Designing a minibinder against a bacterial DUF6036 domain

The site posed a problem of mixed chemistry. Nonpolar side chains on its helices and a short strand lay among charged groups and exposed backbone, so a binder had to cover the greasy patches without stranding their polar neighbors. The target was a bacterial DUF6036 domain-containing protein, and the binder was a 63-residue helical miniprotein. All structures here were modeled, and every effect on binding is a prediction rather than a measurement.

Target sequence: MQNLKELLRTLLEHEIDFVLIGGFAAVVHGTTLVTQDLDICAAITEEQVSKLRKALKDLHPRHRMNPNAKHSFLEYPEVIKGINNIYLETDLGILDILSQSKPAGSFDEIKSRALEVSLYGYKCRVISIEDLIQIKKSMKRPKDLQAVEELKIIQQFSKKK

Starting binder: NEEEEEGKKLAKRLIKKLGLTPKQLLKKVSRNVRYFEEIDIDMEIFERFRRFRTAVRKIAKEQ

Predicted starting complex, target first:
Amino acid sequence: MQNLKELLRTLLEHEIDFVLIGGFAAVVHGTTLVTQDLDICAAITEEQVSKLRKALKDLHPRHRMNPNAKHSFLEYPEVIKGINNIYLETDLGILDILSQSKPAGSFDEIKSRALEVSLYGYKCRVISIEDLIQIKKSMKRPKDLQAVEELKIIQQFSKKK
Amino acid sequence: NEEEEEGKKLAKRLIKKLGLTPKQLLKKVSRNVRYFEEIDIDMEIFERFRRFRTAVRKIAKEQ
């Protein structure tokens, strides 16, 4: 968790175009979740990957999933076209990058509904509570369904008061 | 005050739904307040969580 704060700061400093999602976004919305990963939604294009490689160059980013598991993100994959998700381990923690998230849709759709908050003096987009609830519902794991109930309670208190 | 009462209601719902003790909830909320301070989050968001922590703390003292 402590290292995830610096990882997030690094992405903001390098002006990566992303929306904060997953457990850290849930914490911003007020949940009691504990998260070990930094999850973001971002377009996976050659331009974005180039920016990500520059931002992460000193953090030894390595793939966690096949086909490139344990290989450096700075060199692999060589071909970006057709890649929808990137799962990395870095010196500051786990960074997962998704270009879309069903049922919430594409990066552009999630971004259009995102809220903006200030973090480290930078503007940061955070997935809407509505989209986060929908994503968690679709995962069907007990911990995700429990998170949905917490988010719904928070949503009720925020909306009417 | 009304905001404090709303915070206590939210806390009681979370304690019941999540199967937590008031002290367990206080620990989790306090961790989040510290994170929000360290990342220099919007002051309005930070103060909302600080006030919620106060409501949780009061419930924990009543137990």

At the start, the binder's first helix lay along target Ile153 and Phe157. Its second helix ran from target Thr32 past Val27 and Val28 to Lys5 and Tyr120, and the following loop and third helix met the target strand from Val117 to Leu119. Each trial mutated the incumbent, the best design so far, and was judged against it.

The first trial, p.Ile41Arg, was predicted to impair binding. The loop isoleucine had rested on target Leu119, and with arginine no reliable pose emerged. A charged group probably suited that nonpolar neighbor poorly.

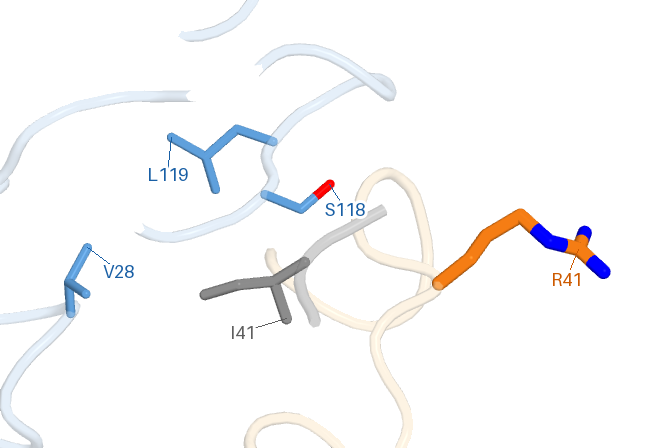
The p.Ile41Arg variant laid onto the earlier pose near target Val28, Ser118 and Leu119, with the old side chain gray, the new one orange and target residues blue. The close-ups each come from a single predicted structure, whose polar contacts are dashed; some don't hold up in repeat predictions, and the text doesn't count them.

Trial 2, p.Lys8Arg/p.Glu38Asp, left predicted binding essentially unchanged. Position 8 made no lasting contact either way, and the shorter aspartate kept the second helix's salt bridge to target Lys5. Both charges were conserved, which may explain the tolerance.

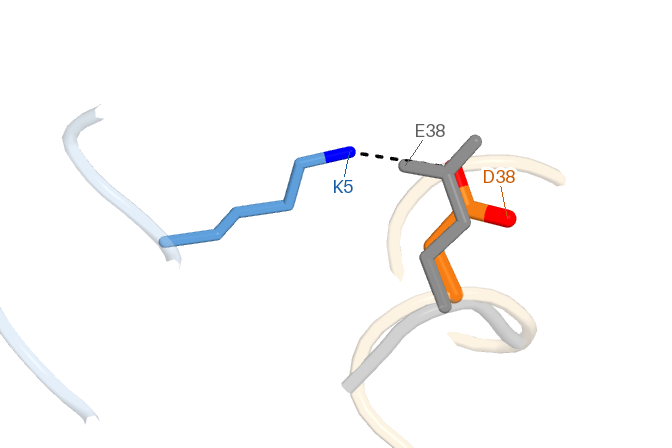
The p.Glu38Asp mutation beside target Lys5.

With p.Arg31Ala/p.Tyr35Ile, predicted binding again stayed level. Alanine gave up the arginine's hydrogen bond to the target Thr32 backbone and its packing on Val34, while isoleucine traded target Lys5 for the nonpolar Met1 and Phe24. The effects may have canceled, or both may have been small.

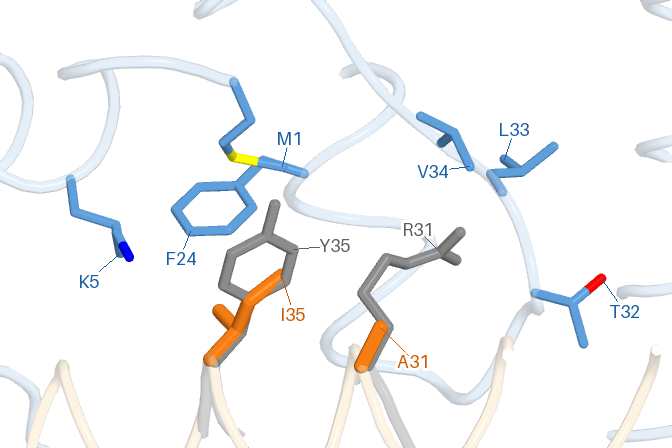
The p.Arg31Ala/p.Tyr35Ile mutations with target Met1, Lys5, Phe24, Thr32 and Val34.

Next, p.Leu18Gln/p.Lys28Gln was predicted to impair binding. Leucine, in the first helix, had packed against target Gln146 and Glu150, which glutamine only grazed. Gln28 added a hydrogen bond to target Thr32, but binder Lys9 now lay near the like charge of target Lys160. Looser packing or that repulsion could have outweighed the new bond.

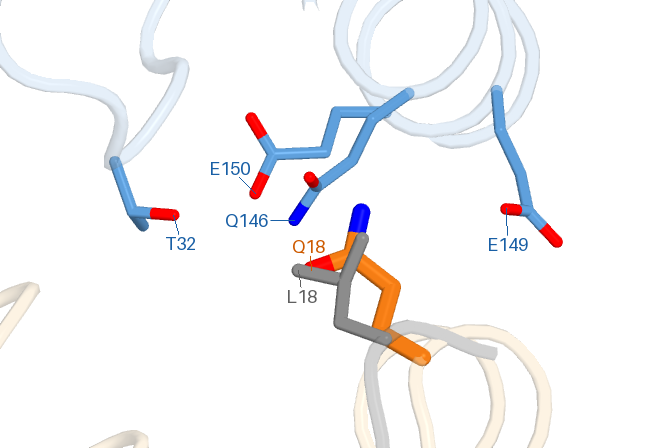
The p.Leu18Gln mutation with target Thr32, Gln146, Glu149 and Glu150.

Trial 5, p.Leu18Asn/p.Ile39Asp, made little difference to predicted binding. Asn18 hardly reached the target, Asp39 lost isoleucine's packing on target Lys5, Leu119 and Tyr120, and the Lys5 salt bridge disappeared. The pose shifted, however, and new hydrogen bonds from binder Asn32 to the target Leu33 backbone and from binder Tyr35 to target Tyr120 perhaps compensated.

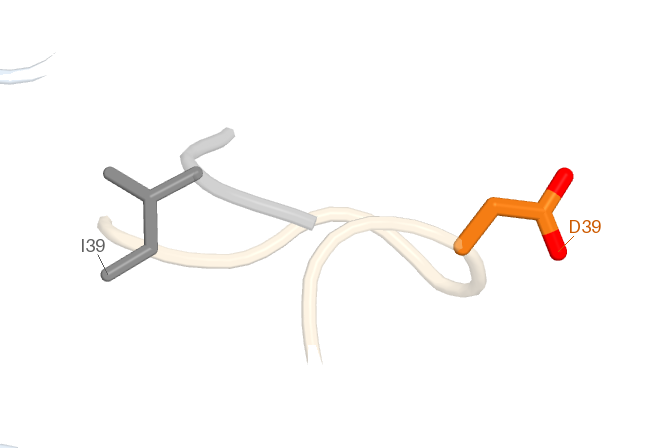
The p.Ile39Asp mutation with the old binder laid onto the new pose and no target residue close enough to draw.

The triple mutation p.Arg31Asn/p.Phe36Asp/p.Phe49Lys was predicted to impair binding, and it yielded no dependable pose. Phe36 had covered target Val27 and Val28, and Phe49, in the third helix, had lain on target Gly30. Putting charges on those nonpolar surfaces was a plausible cause, though the three mutations could not be separated.

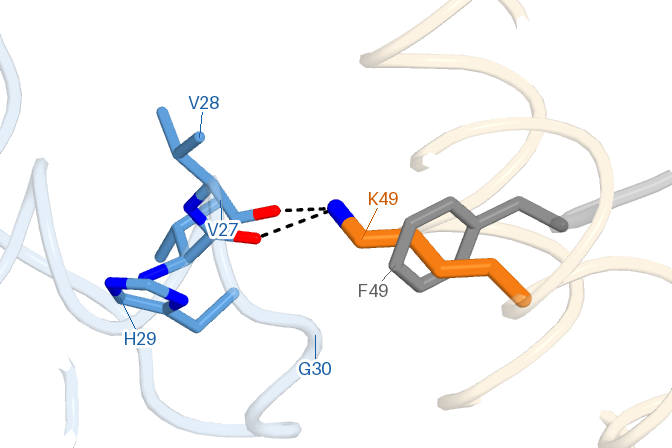
The p.Phe49Lys mutation near target Val27, Val28, His29 and Gly30.

For p.Leu10Gly/p.Ile41His, the prediction was impaired binding, with the binder's placement uncertain. Glycine removed the side chain that had met target Ile153 and Phe157 and may have loosened the first helix. Histidine put a polar ring where isoleucine had touched target Leu119. Either could have been responsible.

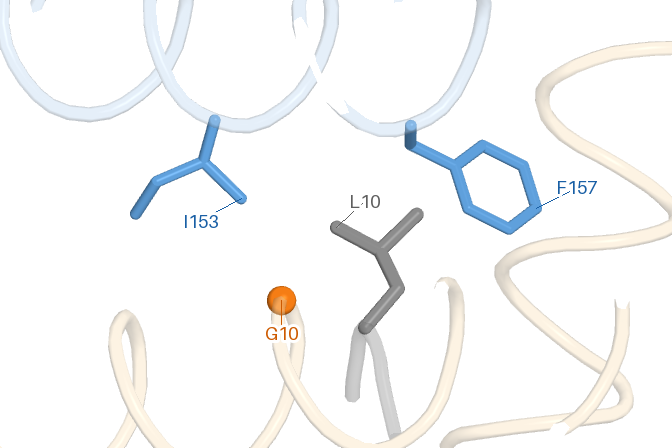
The p.Leu10Gly mutation opposite target Ile153 and Phe157.

Trial 8, p.Phe36Leu/p.Ile39Tyr, was predicted to be about neutral. Leu36 kept target Val27 but lost Val28, which binder Ile41 and Phe49 took up. Tyr39 left target Leu119, reached Leu8 and Phe24, and hydrogen-bonded to the Lys5 backbone, while the Lys5 salt bridge broke. The site apparently had room for a ring, without net benefit in this pairing.

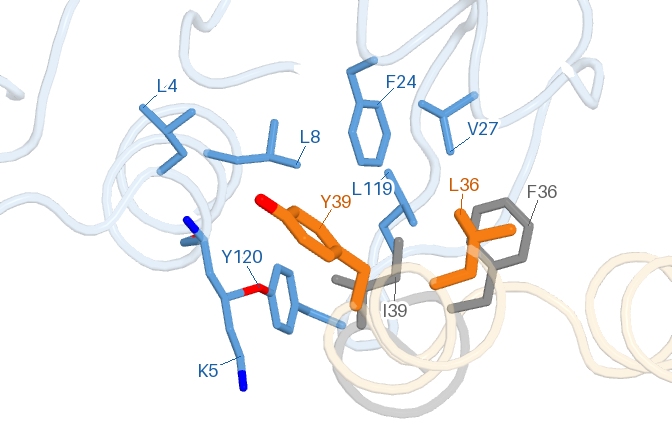
The p.Phe36Leu/p.Ile39Tyr mutations among target Lys5, Leu8, Phe24, Val27, Leu119 and Tyr120.

In trial 9, p.Lys27Glu/p.Ile39Met was predicted to improve binding and became the incumbent. Methionine retained isoleucine's packing and its backbone hydrogen bond with target Tyr120, and its longer, flexible chain also reached target Phe24. Position 27 had no persistent contact, so Met39 was the likelier contributor, although the charge reversal was not tested alone.

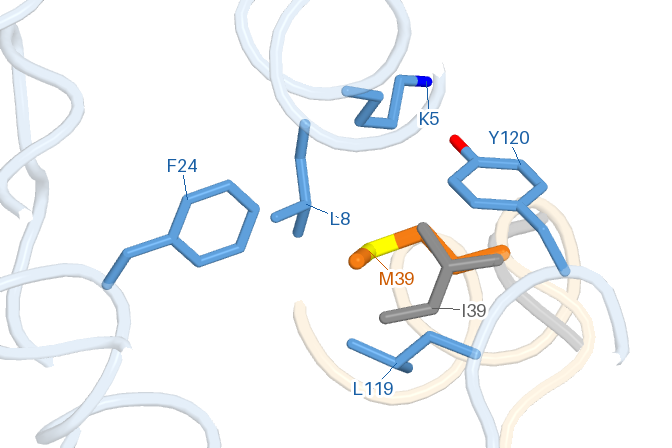
The p.Ile39Met mutation among target Lys5, Leu8, Phe24, Leu119 and Tyr120.

Trial 10, p.Met39Ile/p.Asp40Gly, was predicted to impair binding. Restoring isoleucine forfeited target Phe24. In the adjoining loop, glycine only brushed target Ser118, Leu119 and Tyr120, much as aspartate had, so the lost packing was the more visible explanation.

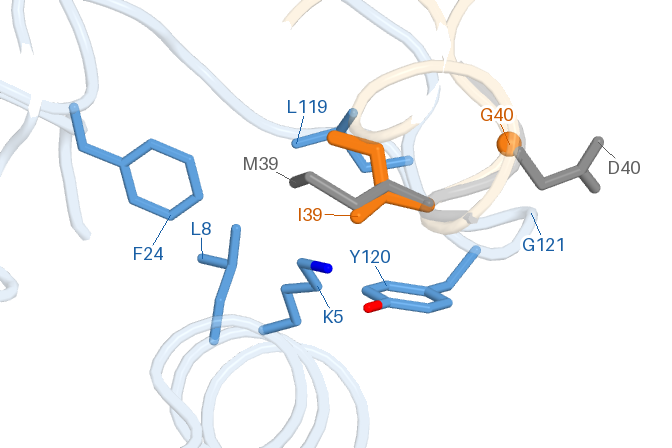
The p.Met39Ile/p.Asp40Gly mutations with target Lys5, Phe24, Leu119, Tyr120 and Gly121.

Predicted binding was severely impaired by p.Leu10Lys/p.Asp40Met, and no convincing pose remained. Lysine brought a positive charge to the position facing target Ile153 and Phe157, not far from Lys160. That seemed a poor match, though methionine might also have disturbed the loop.

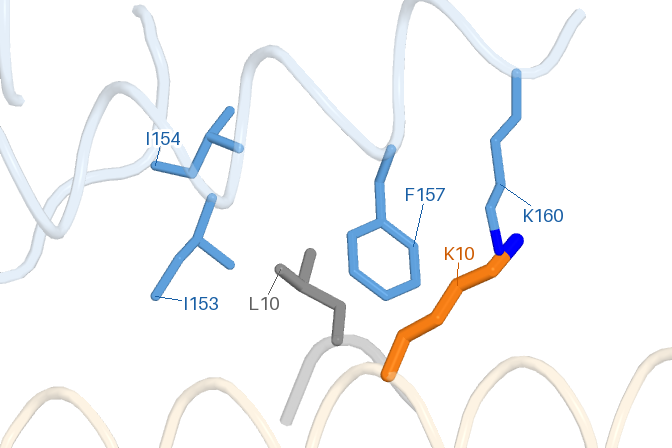
The p.Leu10Lys variant laid onto the earlier pose near target Ile153, Ile154, Phe157 and Lys160.

On its own, p.Asp40Gly was predicted to improve binding, and it was carried forward. The glancing contacts around target Tyr120 scarcely changed and did not explain the gain; glycine may have eased the turn out of the second helix. Since this design differed from trial 10 only at position 39, it also showed that methionine was favored over isoleucine there.

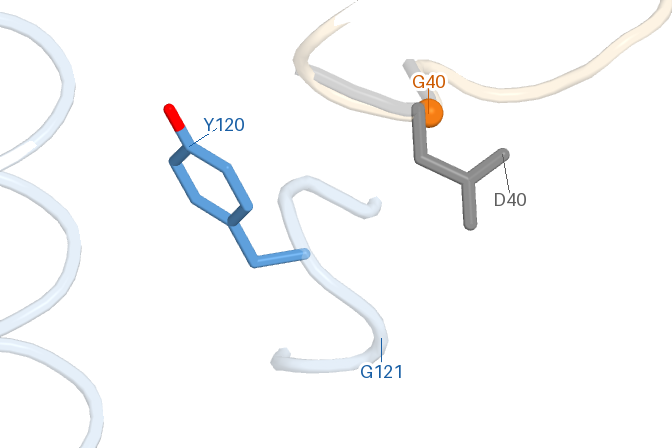
The p.Asp40Gly mutation beside target Tyr120 and Gly121.

Trial 13, p.Leu10His/p.Leu18Met, was predicted to impair binding greatly. Histidine kept target Ile153 and Phe157 and added Ile154, whereas methionine held target Gln146 but lost Glu150. These modest changes did not account for so large a drop.

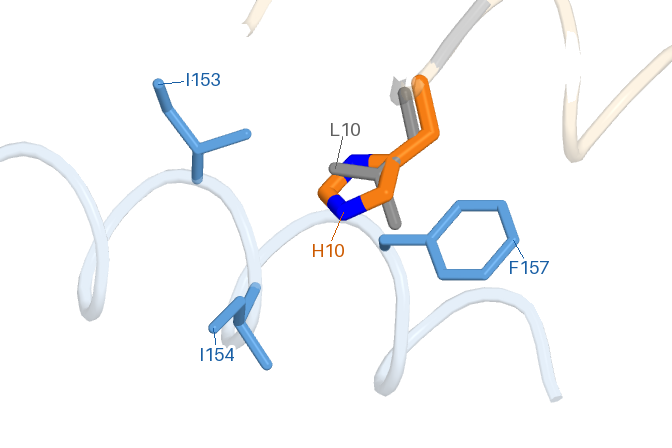
The p.Leu10His mutation against target Ile153, Ile154 and Phe157.

Tested alone, p.Leu18Met was also predicted to impair binding greatly. This time methionine kept target Glu150 and lost Gln146, and binder Tyr35 lost its contact with target Met1. Met18 could therefore account for the previous result without blaming histidine, perhaps because it seated the helix less well in this background.

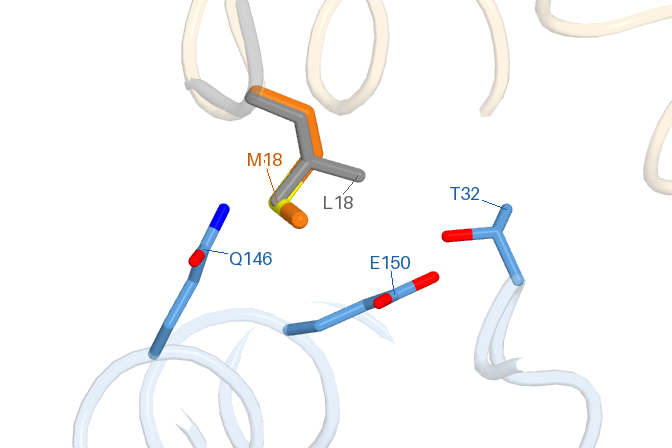
The p.Leu18Met mutation with target Thr32, Gln146 and Glu150.

The combination p.Leu10His/p.Tyr35Leu/p.Phe49Met was predicted to improve binding and replaced the incumbent. The histidine ring again extended the first helix's packing to target Ile154. Leu35 kept only target Lys5, where the incumbent's tyrosine had also touched Met1 and Phe24, and Met49 stayed on target Gly30. The added Ile154 contact was a possible reason, but no single mutation could be credited.

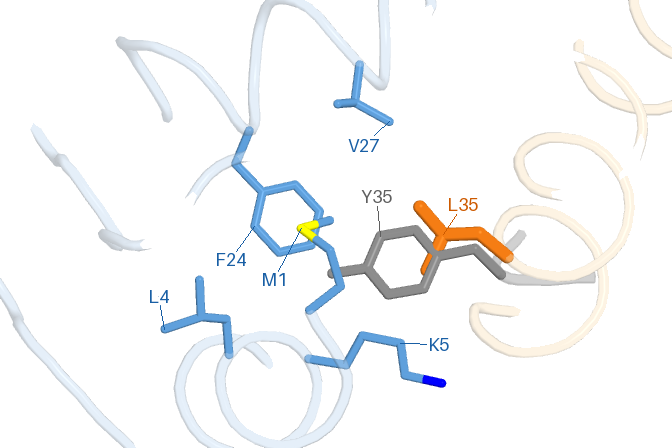
The p.Tyr35Leu mutation near target Met1, Leu4, Lys5, Phe24 and Val27.

No appreciable change in binding was predicted for p.His10Tyr/p.Arg13Val. Tyrosine covered the same target residues as histidine. One turn along the helix, valine kept arginine's packing on target Ile153 and Phe157 but lost its hydrogen bond to Gln156, which thus appeared dispensable.

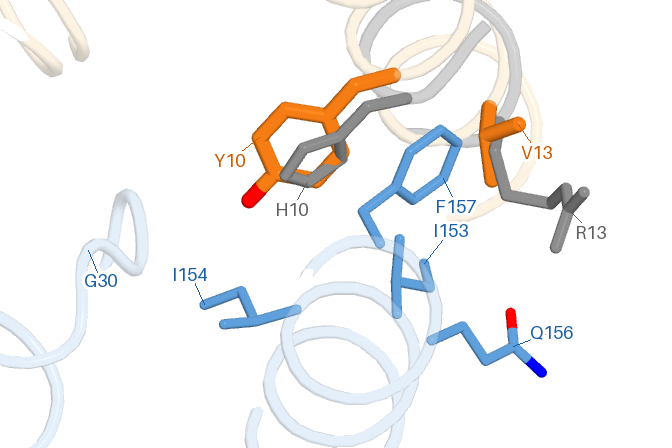
The p.His10Tyr/p.Arg13Val mutations with target Ile153, Ile154, Gln156 and Phe157.

Trial 17, p.Arg13Val/p.Asn32Leu, was predicted to improve binding, and both mutations were kept. Valine behaved as before. In the second helix, leucine exchanged asparagine's hydrogen bond to the target Thr31 backbone for packing on target Val27 and Gly30, while binder Met49 lost Gly30. Better nonpolar coverage by Leu32 was a reasonable inference, although it was never tested without Val13.

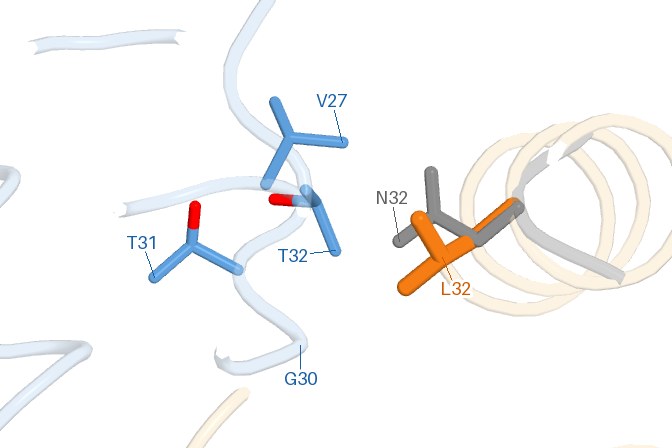
The p.Asn32Leu mutation with target Val27, Gly30, Thr31 and Thr32.

With p.Leu18Met/p.Pro22Ala/p.Met43Glu, predicted binding held steady, and the incumbent stayed. Methionine touched both target Gln146 and Glu150, where leucine now reached only Gln146, but binder Arg31 lost its hydrogen bond to target Thr32. Positions 22 and 43 stayed off the interface. Methionine's earlier cost evidently depended on context, though the contacts did not establish why.

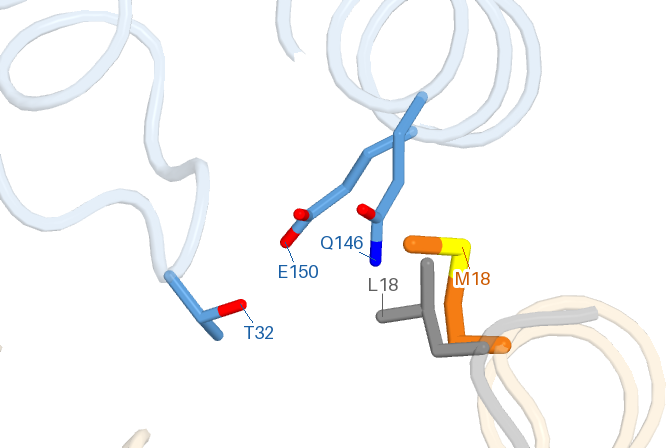
The p.Leu18Met mutation near target Thr32, Gln146 and Glu150.

The best design overall came from trial 17 and carried p.Leu10His/p.Arg13Val/p.Lys27Glu/p.Asn32Leu/p.Tyr35Leu/p.Met39 in place of Ile39, together with p.Asp40Gly/p.Phe49Met. It was predicted to bind far better than the start, with a confidently modeled interface.

Final binder: NEEEEEGKKHAKVLIKKLGLTPKQLLEKVSRLVRLFEEMGIDMEIFERMRRFRTAVRKIAKEQ

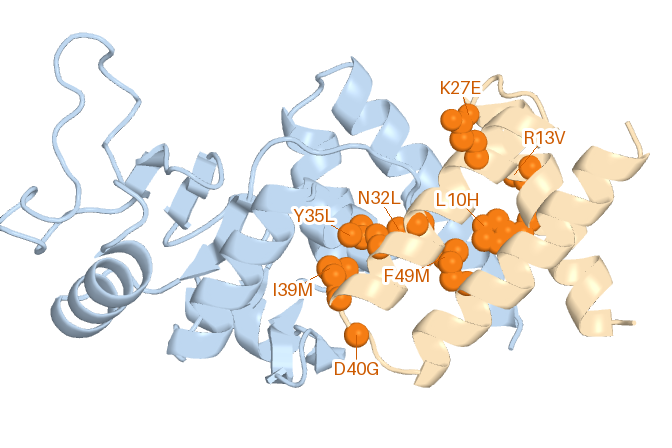
The final complex, with the target pale blue, the binder pale orange and side chains that differ from the start as orange spheres.

Overall, the predictions favored uncharged packing across the target's nonpolar patches. Against target Ile153, Ile154 and Phe157, they supported histidine or tyrosine at binder position 10, with valine sufficient at 13 and leucine retained at 14. Around target Val27, Val28 and Gly30, they favored nonpolar residues such as Leu32 and Phe36. Toward target Phe24, Leu119 and Tyr120, they preferred methionine to isoleucine at 39, followed by glycine at 40 and isoleucine at 41. Polar anchors persisted alongside: an acid at binder position 38 for target Lys5, and hydrogen bonds from binder Met39 and Asp42 to the backbone of target Tyr120 and Ser118.

The predictions argued against arginine at 41 and, less directly because the mutations came in groups, against glycine or lysine at 10, histidine at 41 and charges at 36 and 49. Leucine remained the safest choice at 18, where replacements ranged from neutral to very costly depending on the rest of the design.